Researcher: The target is a haloacid dehalogenase from Candidatus Amesbacteria, and the binder is a 74-residue minibinder.

Target sequence: MTQAFIFDLSYTLLFPKDDNYSSVLNDLYRSLSGSRENYDFWEFFKLNHELLDIIGALKPRYPLYVFTSGSIHENPVLKVILDQYFTQVFSAQKDNLPKDKSASYIYLSRIIALRPNEILFIDDQPANITAASAAGINAVLYGSFDKIKKYLSVFMK

Starting binder sequence: LEGLSPSERTEEARRERAKLFEDLLELVKSQRARAREAEAAGDPETEAKARGRARFLYDYARAEFPEFEERLAQ

Predicted structure:
Amino acid sequence: MTQAFIFDLSYTLLFPKDDNYSSVLNDLYRSLSGSRENYDFWEFFKLNHELLDIIGALKPRYPLYVFTSGSIHENPVLKVILDQYFTQVFSAQKDNLPKDKSASYIYLSRIIALRPNEILFIDDQPANITAASAAGINAVLYGSFDKIKKYLSVFMK
Amino acid sequence: LEGLSPSERTEEARRERAKLFEDLLELVKSQRARAREAEAAGDPETEAKARGRARFLYDYARAEFPEFEERLAQ
Repeated sequence: MTQAFIFDLSYTLLFPKDDNYSSVLNDLYRSLSGSRENYDFWEFFKLNHELLDIIGALKPRYPLYVFTSGSIHENPVLKVILDQYFTQVFSAQKDNLPKDKSASYIYLSRIIALRPNEILFIDDQPANITAASAAGINAVLYGSFDKIKKYLSVFMK
Repeated sequence: LEGLSPSERTEEARRERAKLFEDLLELVKSQRARAREAEAAGDPETEAKARGRARFLYDYARAEFPEFEERLAQ
């Protein structure tokens, strides 16, 4: 039975404001930080507010986590928001925990103090889903909000 | 695993555990390398965190994969 949730950040909780941008979000973030001082973060990025509403409903009952690949989560205005919802944010880059390796998910399950099969992981990349599943985690590909809403609906009561 | 004999299921399960065990040991090595880099850079917080992760993963691999203990002698 699921006892905790781990969410990816890029293309799950955070999207480019420009719908035509389809590349790596951490590259966009680094590009903006390197070429613009004091830019408005929300001019270039947007939150998945529909998913965050569900996550807010889960928060009283379940510990909630983020597992991101880069450092965009450290942006001050984003960090303030993430801290409202999530117990902890893990970073593949900062913690040297590659998201496409099953051992990373074994480590996360032990830090969370749950068995892998008690964790639901949501990520937009199939390689990460494969790695989490190989560690025994219940892993679901984020394809759209409507599909993820169906998976999460059973936990909202 | 439907369609596999009991011996085939056992062999497949062992191969899956061996892969995970190898991934754990590779991550231990990676964490130790990160700790050495942090030490050389004078970053004791990063060094301590990486060393702690390496020890945890090594102890986990030893405890949870006793069938591969001989591979830890390296």

Where do they meet?

Modeller: The site centers on a loop and its flanking helices, from target K94 to R110. On binder helix 1, L20, D23, L24 and L27 cover target S102, A103 and I106, while S30, Q31 and R34 hydrogen-bond to the target's K94 to N96 stretch. On helix 2, R53, F56, L57 and Y60 meet target D95, I106, Y107 and R110. Every structure and outcome here is computed, and none comes from measurement.

Researcher: With that as the working design, what does L27→V/Q31→L on helix 1 do?

Modeller: Predicted affinity decreases sharply. Binder L27 rests against target A103, and Q31 hydrogen-bonds to the backbone of target D95 and N96. Valine has less reach and leucine's side chain cannot hydrogen-bond, so either substitution could be responsible. The variant has no reliable placement on the target.

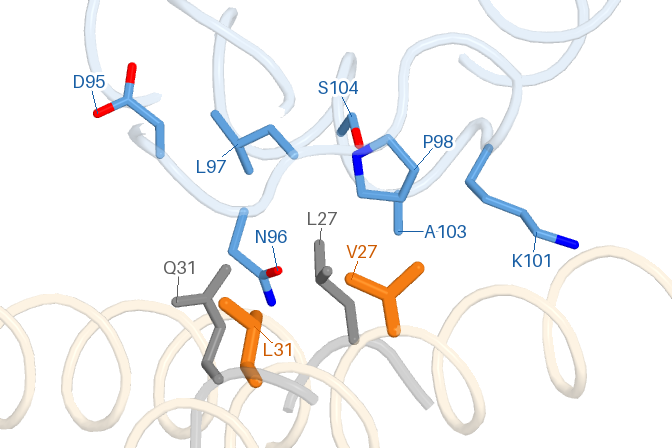
L27→V/Q31→L near target D95, N96 and A103, with old side chains gray, new ones orange and target residues blue. Only one of the repeated predictions is pictured each time, with dashes for its possible hydrogen bonds; some don't hold up in repeat predictions, and the text doesn't count them.

Researcher: What about R53→Y on helix 2?

Modeller: It is predicted to destabilize the complex severely. The arginine lies against target D95 and Y107, giving D95 a salt bridge and a backbone hydrogen bond. With tyrosine, the binder's position becomes uncertain. A broad, rigid ring may fit poorly in this space.

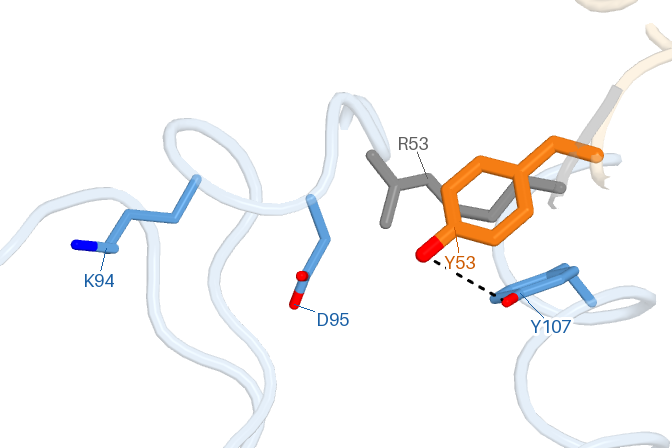
R53→Y beside target K94, D95 and Y107.

Researcher: And D23→S on helix 1?

Modeller: Predicted affinity increases, and this becomes the working design. Aspartate hydrogen-bonds to target S102. Serine keeps that interaction and also bonds to the backbone of target S102 and A103, perhaps because its small hydroxyl can tuck close to the start of that helix.

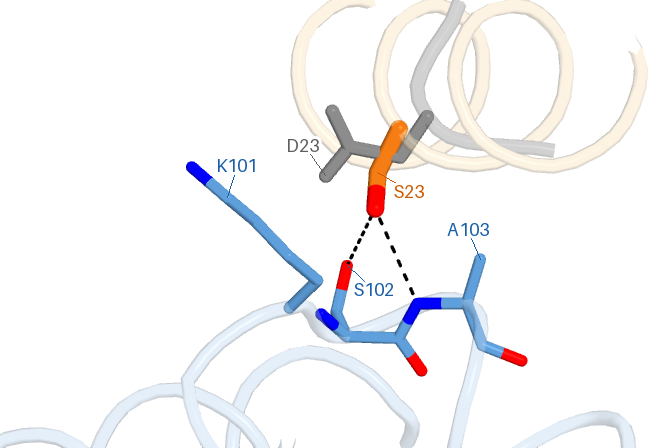
D23→S beside target K101, S102 and A103.

Researcher: How does L20→S/S30→N/Y60→S fare, across both helices?

Modeller: There is a large decrease in predicted affinity, and no dependable bound arrangement emerges. In the working design, L20 and Y60 both touch target I106, and S30 hydrogen-bonds to target N96. The two serines probably strip nonpolar cover from I106, although the longer side chain at binder position 30 could also contribute.

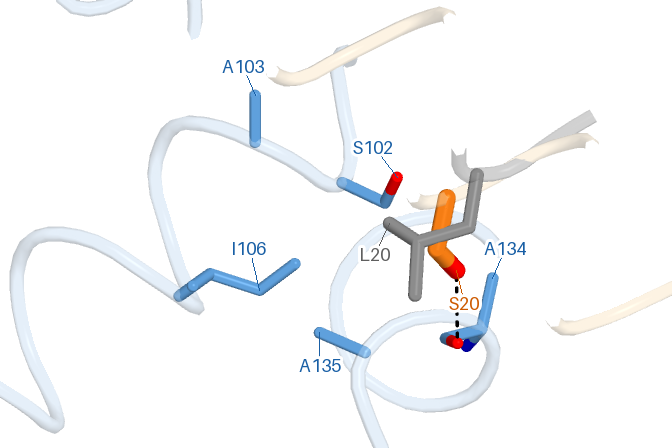
L20→S near target S102, I106 and A134.

Researcher: What happens with L27→V/Y60→R?

Modeller: The pair is predicted to destabilize the complex greatly. It shortens the side chain facing target A103 and replaces the ring against target I106 with a flexible, charged one. Both could spoil nonpolar contacts, but the variant's placement is too uncertain to trace new ones.

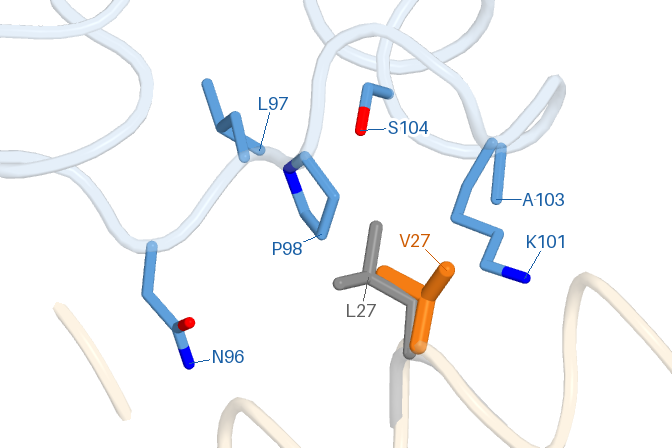
L27→V laid onto the earlier design's pose, near target L97, P98 and A103.

Researcher: Back on helix 1, what does S23→Q give?

Modeller: A steep decrease in predicted affinity. Glutamine still bonds to the backbone of target S102 and A103 and adds contact with K101, but it loses serine's other hydrogen bond to S102. The position seems to suit a short polar side chain better than a long one.

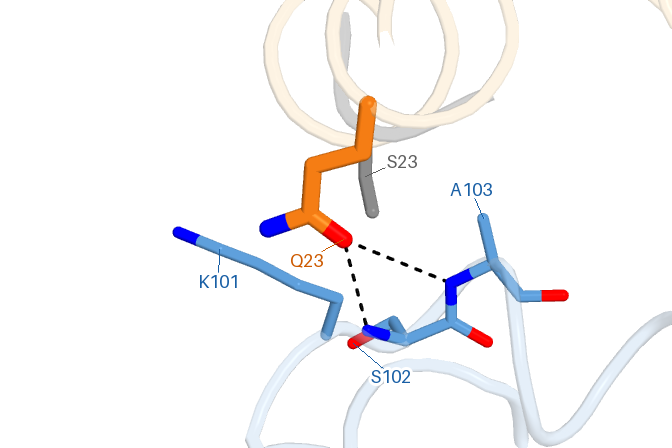
S23→Q beside target K101, S102 and A103.

Researcher: What about R53→I/F56→Y on helix 2?

Modeller: Predicted affinity increases greatly, and both substitutions join the working design. I53 gives up arginine's interactions with target D95 but stays against Y107. Y56 keeps phenylalanine's contact with target R110 and loses that with Y107. Elsewhere, binder K49 now meets target D95, and binder Q31 and R34 settle against target N96, though S30 loses a backbone hydrogen bond to it. A compact nonpolar residue at 53 may let the helices seat better, but this variant alone cannot divide the credit.

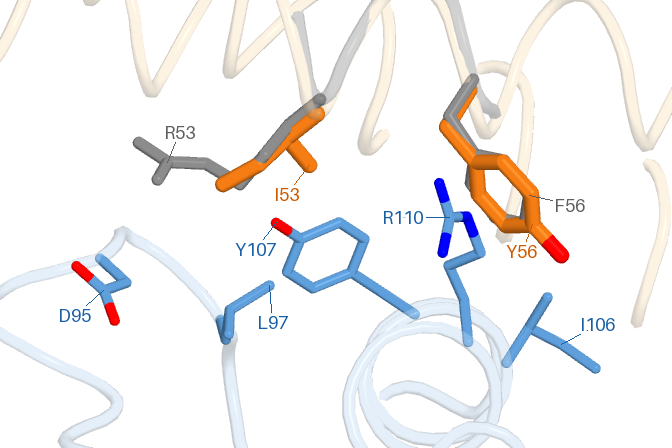
R53→I/F56→Y near target D95, Y107 and R110.

Researcher: From there, what does S23→F/Q31→N/Y56→D do?

Modeller: It is predicted to destabilize the complex heavily, leaving the binding mode unresolved. Phenylalanine lacks the hydroxyl that S23 offers target S102, asparagine may fall short of the target backbone at D95 and N96, and aspartate removes the ring beside target R110. Their separate costs are unknown.

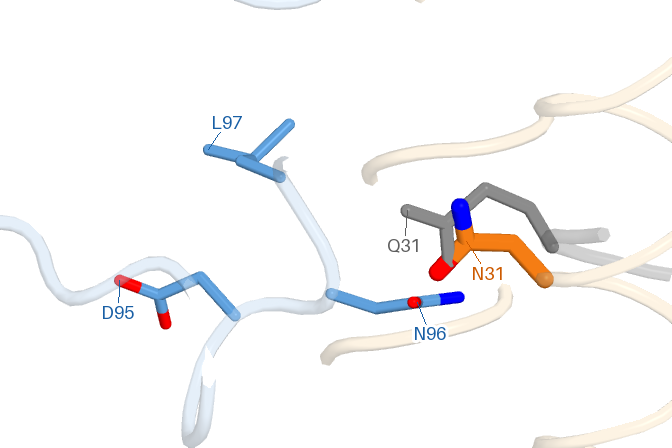
Q31→N beside target D95, N96 and L97.

Researcher: And L20→M/R34→K, both on helix 1?

Modeller: Predicted affinity decreases. Where leucine touches target S102, methionine also reaches I106 and A135. Lysine stays against target N96 but loses arginine's hydrogen bond to the K94 backbone. That loss may outweigh the added contact, or methionine's flexibility may carry its own cost.

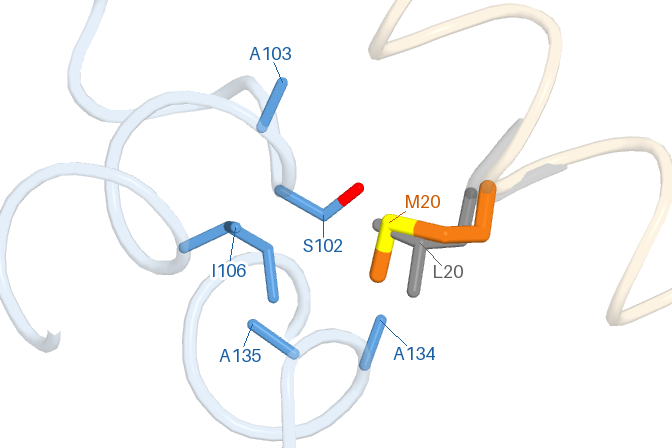
L20→M among target S102, I106 and A135.

Researcher: What about S7→D/E16→R, earlier in that helix?

Modeller: Predicted affinity is essentially unchanged, so neither is kept. Position 7 has no lasting contact with the target in either form. R16 reaches target A134, where glutamate has no consistent partner, but this brings no evident benefit.

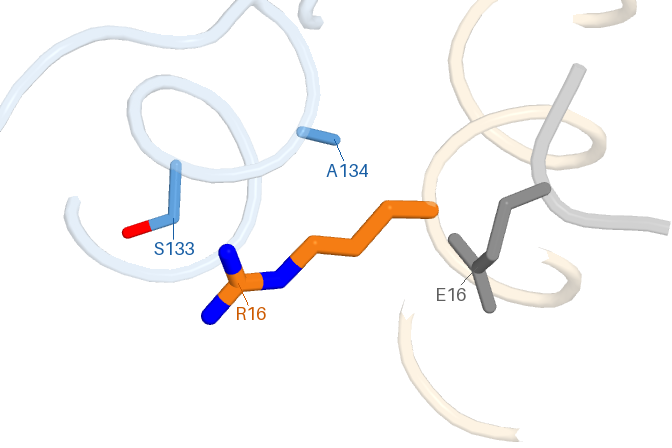
E16→R near target S133 and A134.

Researcher: And E16→R/R62→S, pairing that arginine with a change on helix 2?

Modeller: Again predicted affinity holds level, and the working design stands. R16 meets target A134, and binder Y56 picks up target Y107, while neither residue at 62 engages the target consistently. Extra contacts do not necessarily improve a design.

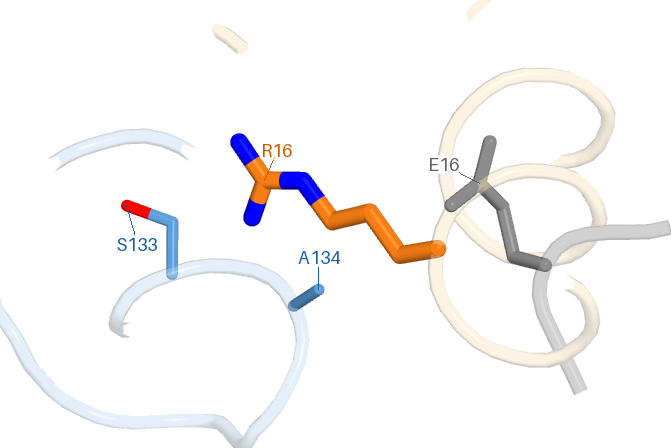
E16→R beside target S133 and A134.

Researcher: What does Y56→F do alone?

Modeller: It leaves predicted affinity about the same, so Y56 stays. Phenylalanine touches target I106 and Y107 as well as R110, while binder L57 loses contact with I106. The hydroxyl appears dispensable, which points to R53→I as the source of the earlier large gain.

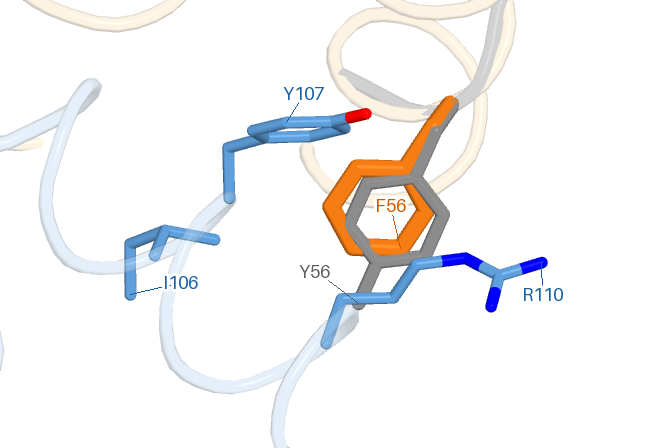
Y56→F beside target I106, Y107 and R110.

Researcher: How about E26→Q/R34→E on helix 1?

Modeller: This pair is predicted to destabilize the complex. Q26 turns a glancing contact with target K101 into a hydrogen bond, and binder Y56 gains target Y107. However, E34 loses the bond to the target K94 backbone and only grazes N96. Glutamate cannot donate a hydrogen bond to a backbone carbonyl, which may explain the decline.

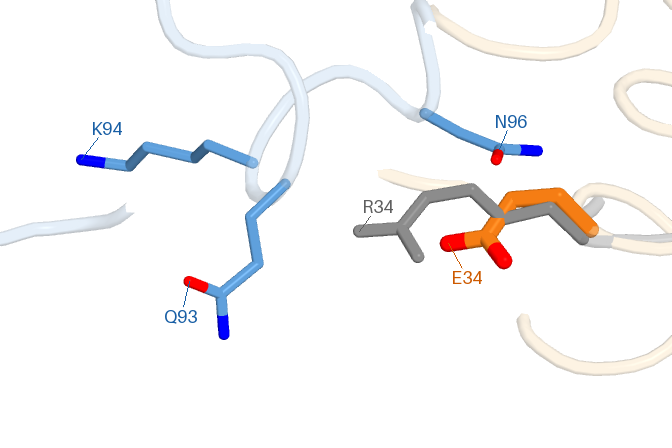
R34→E near target Q93, K94 and N96.

Researcher: What comes of S30→Q/L57→F/Y60→R?

Modeller: Predicted affinity decreases drastically, and the binder cannot be placed with confidence. S30 hydrogen-bonds to target N96, L57 nestles against target I106 and Y107, and Y60 also covers I106. Larger residues at 30 and 57 may crowd the interface, while arginine brings charge to a nonpolar patch. Any of these could matter.

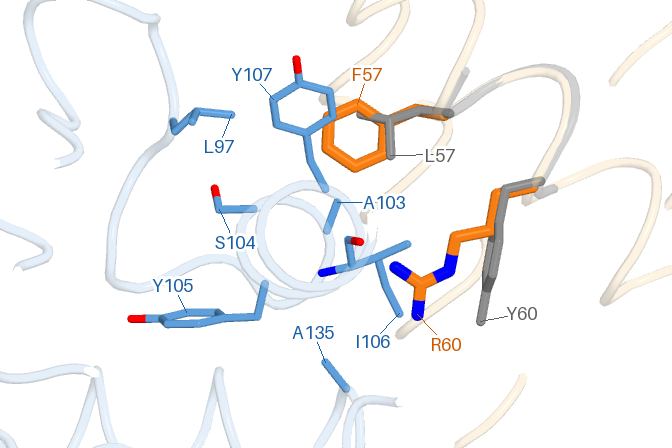
L57→F/Y60→R laid onto the earlier design's pose, near target A103, I106 and Y107.

Researcher: And R34→Y/Y56→F?

Modeller: There is no appreciable change in predicted affinity, and the pair is not adopted. Y34 preserves both the hydrogen bond to the target K94 backbone and the contact with N96. F56 behaves as before, and binder S30 regains its backbone bond with N96. Set beside the lysine and glutamate variants, this suggests that reaching K94 matters more than positive charge.

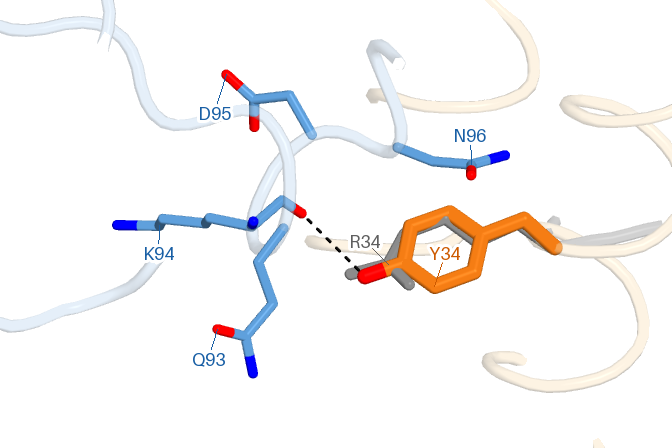
R34→Y near target K94, D95 and N96.

Researcher: What does I53→V/Y56→D do on helix 2?

Modeller: It decreases predicted affinity. Valine still touches target Y107, and aspartate forms a salt bridge with target R110, which binder Y60 now also meets. But binder K49 loses target D95, and binder L57 loses target I106. The smaller side chains probably fill the interface less well, and the new charge pair does not appear to compensate.

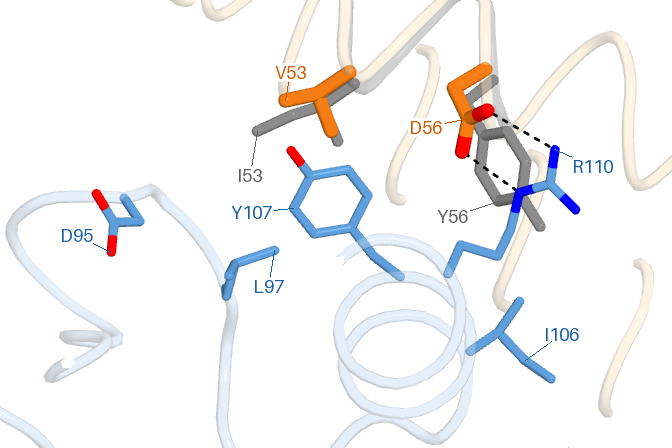
I53→V/Y56→D near target D95, Y107 and R110.

Researcher: What about T10→S/E12→L/Y56→F?

Modeller: Predicted affinity stays much as it is, and none is carried forward. Positions 10 and 12 on helix 1 make no persistent target contact before or after. F56 again extends the ring's contacts from target R110 to I106 and Y107.

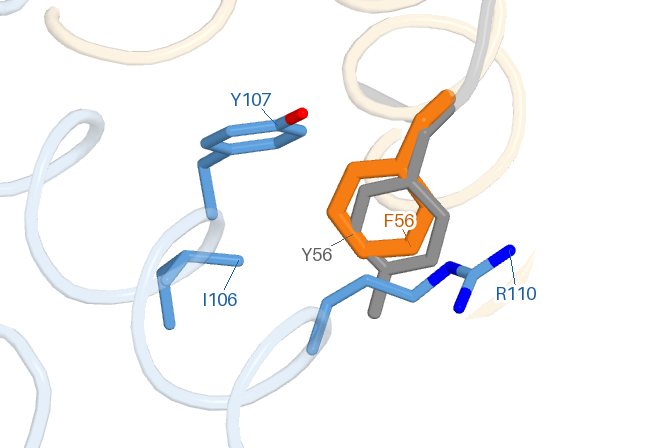
Y56→F alongside target I106, Y107 and R110.

Researcher: And E12→L/S23→D/Y58→H?

Modeller: Together they are predicted to stabilize the complex, and this becomes the working design. D23 keeps the hydrogen bonds to target S102, loses the one to the A103 backbone and adds contact with K101. Binder E16 now bonds to target S133, and binder K19 to the target D100 backbone. Neither position 12 nor position 58, on helix 2, holds a target contact before or after. Since serine beats aspartate in the starting design, the preference at 23 may depend on its surroundings, or the other substitutions may help indirectly. The contacts do not settle which.

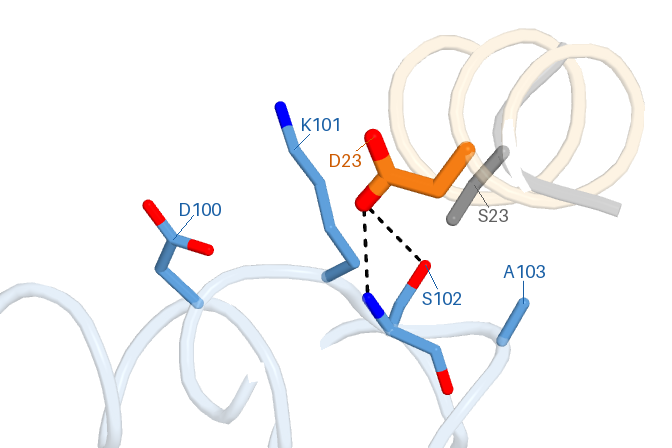
S23→D beside target D100, K101, S102 and A103.

Researcher: What does L27→K on helix 1 do?

Modeller: It is predicted to destabilize the complex strongly, and no trustworthy bound arrangement remains. Leucine supplies a nonpolar partner for target A103. Lysine would probably bury a charge there, close to the target's own positively charged K101.

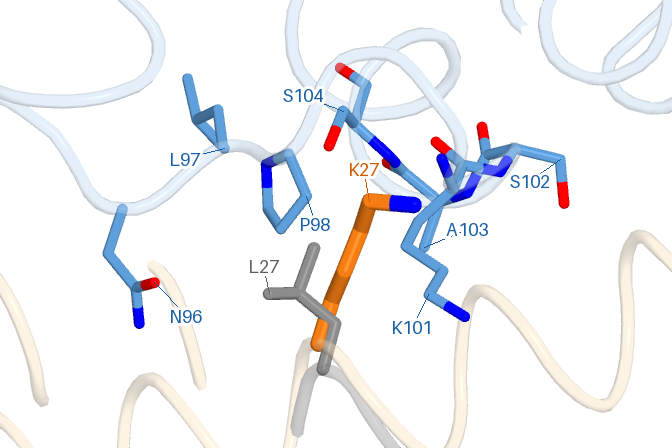
L27→K laid onto the earlier design's pose, near target L97, K101 and A103.

Researcher: Which design is best overall?

Modeller: The one carrying E12→L/R53→I/F56→Y/Y58→H relative to the start, with position 23 back at aspartate. Its predicted affinity is far higher than the starting design's, and its interface is modelled with confidence.

Final binder sequence: LEGLSPSERTELARRERAKLFEDLLELVKSQRARAREAEAAGDPETEAKARGIARYLHDYARAEFPEFEERLAQ

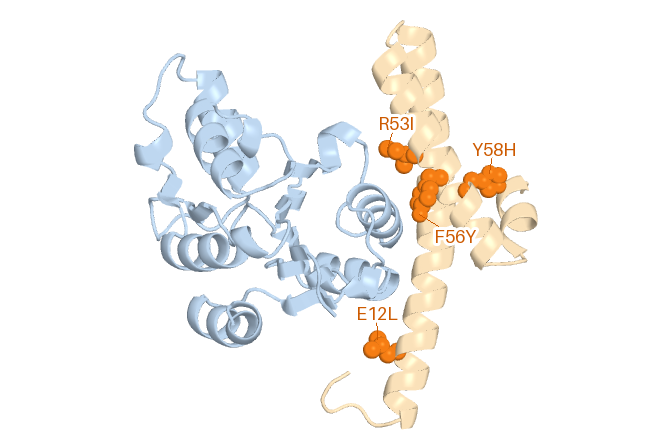
The whole final complex, with the target pale blue, the binder pale orange and side chains that differ from the start as orange spheres.

Researcher: So what does this target want from a binder?

Modeller: The predictions favor a nonpolar center, with binder L20, L24, L27, L57 and Y60 covering target A103, I106 and Y107, although several of these are changed only in combination and L24 never is. The clearest gain comes from isoleucine at 53, against target L97 and Y107. At 56, either phenylalanine or tyrosine serves beside target R110.

Around that center, they favor well-placed hydrogen bonds: serine or aspartate at 23 for target S102, S30 and Q31 for target N96 and the adjoining backbone, and arginine or tyrosine at 34 for the target K94 backbone.

They argue against lysine at 27, glutamine at 23 and tyrosine at 53, each very costly alone. Combined substitutions also caution against shortening L27, replacing Q31, enlarging S30, removing the ring at 56 or 60, or giving up the hydrogen bond from position 34.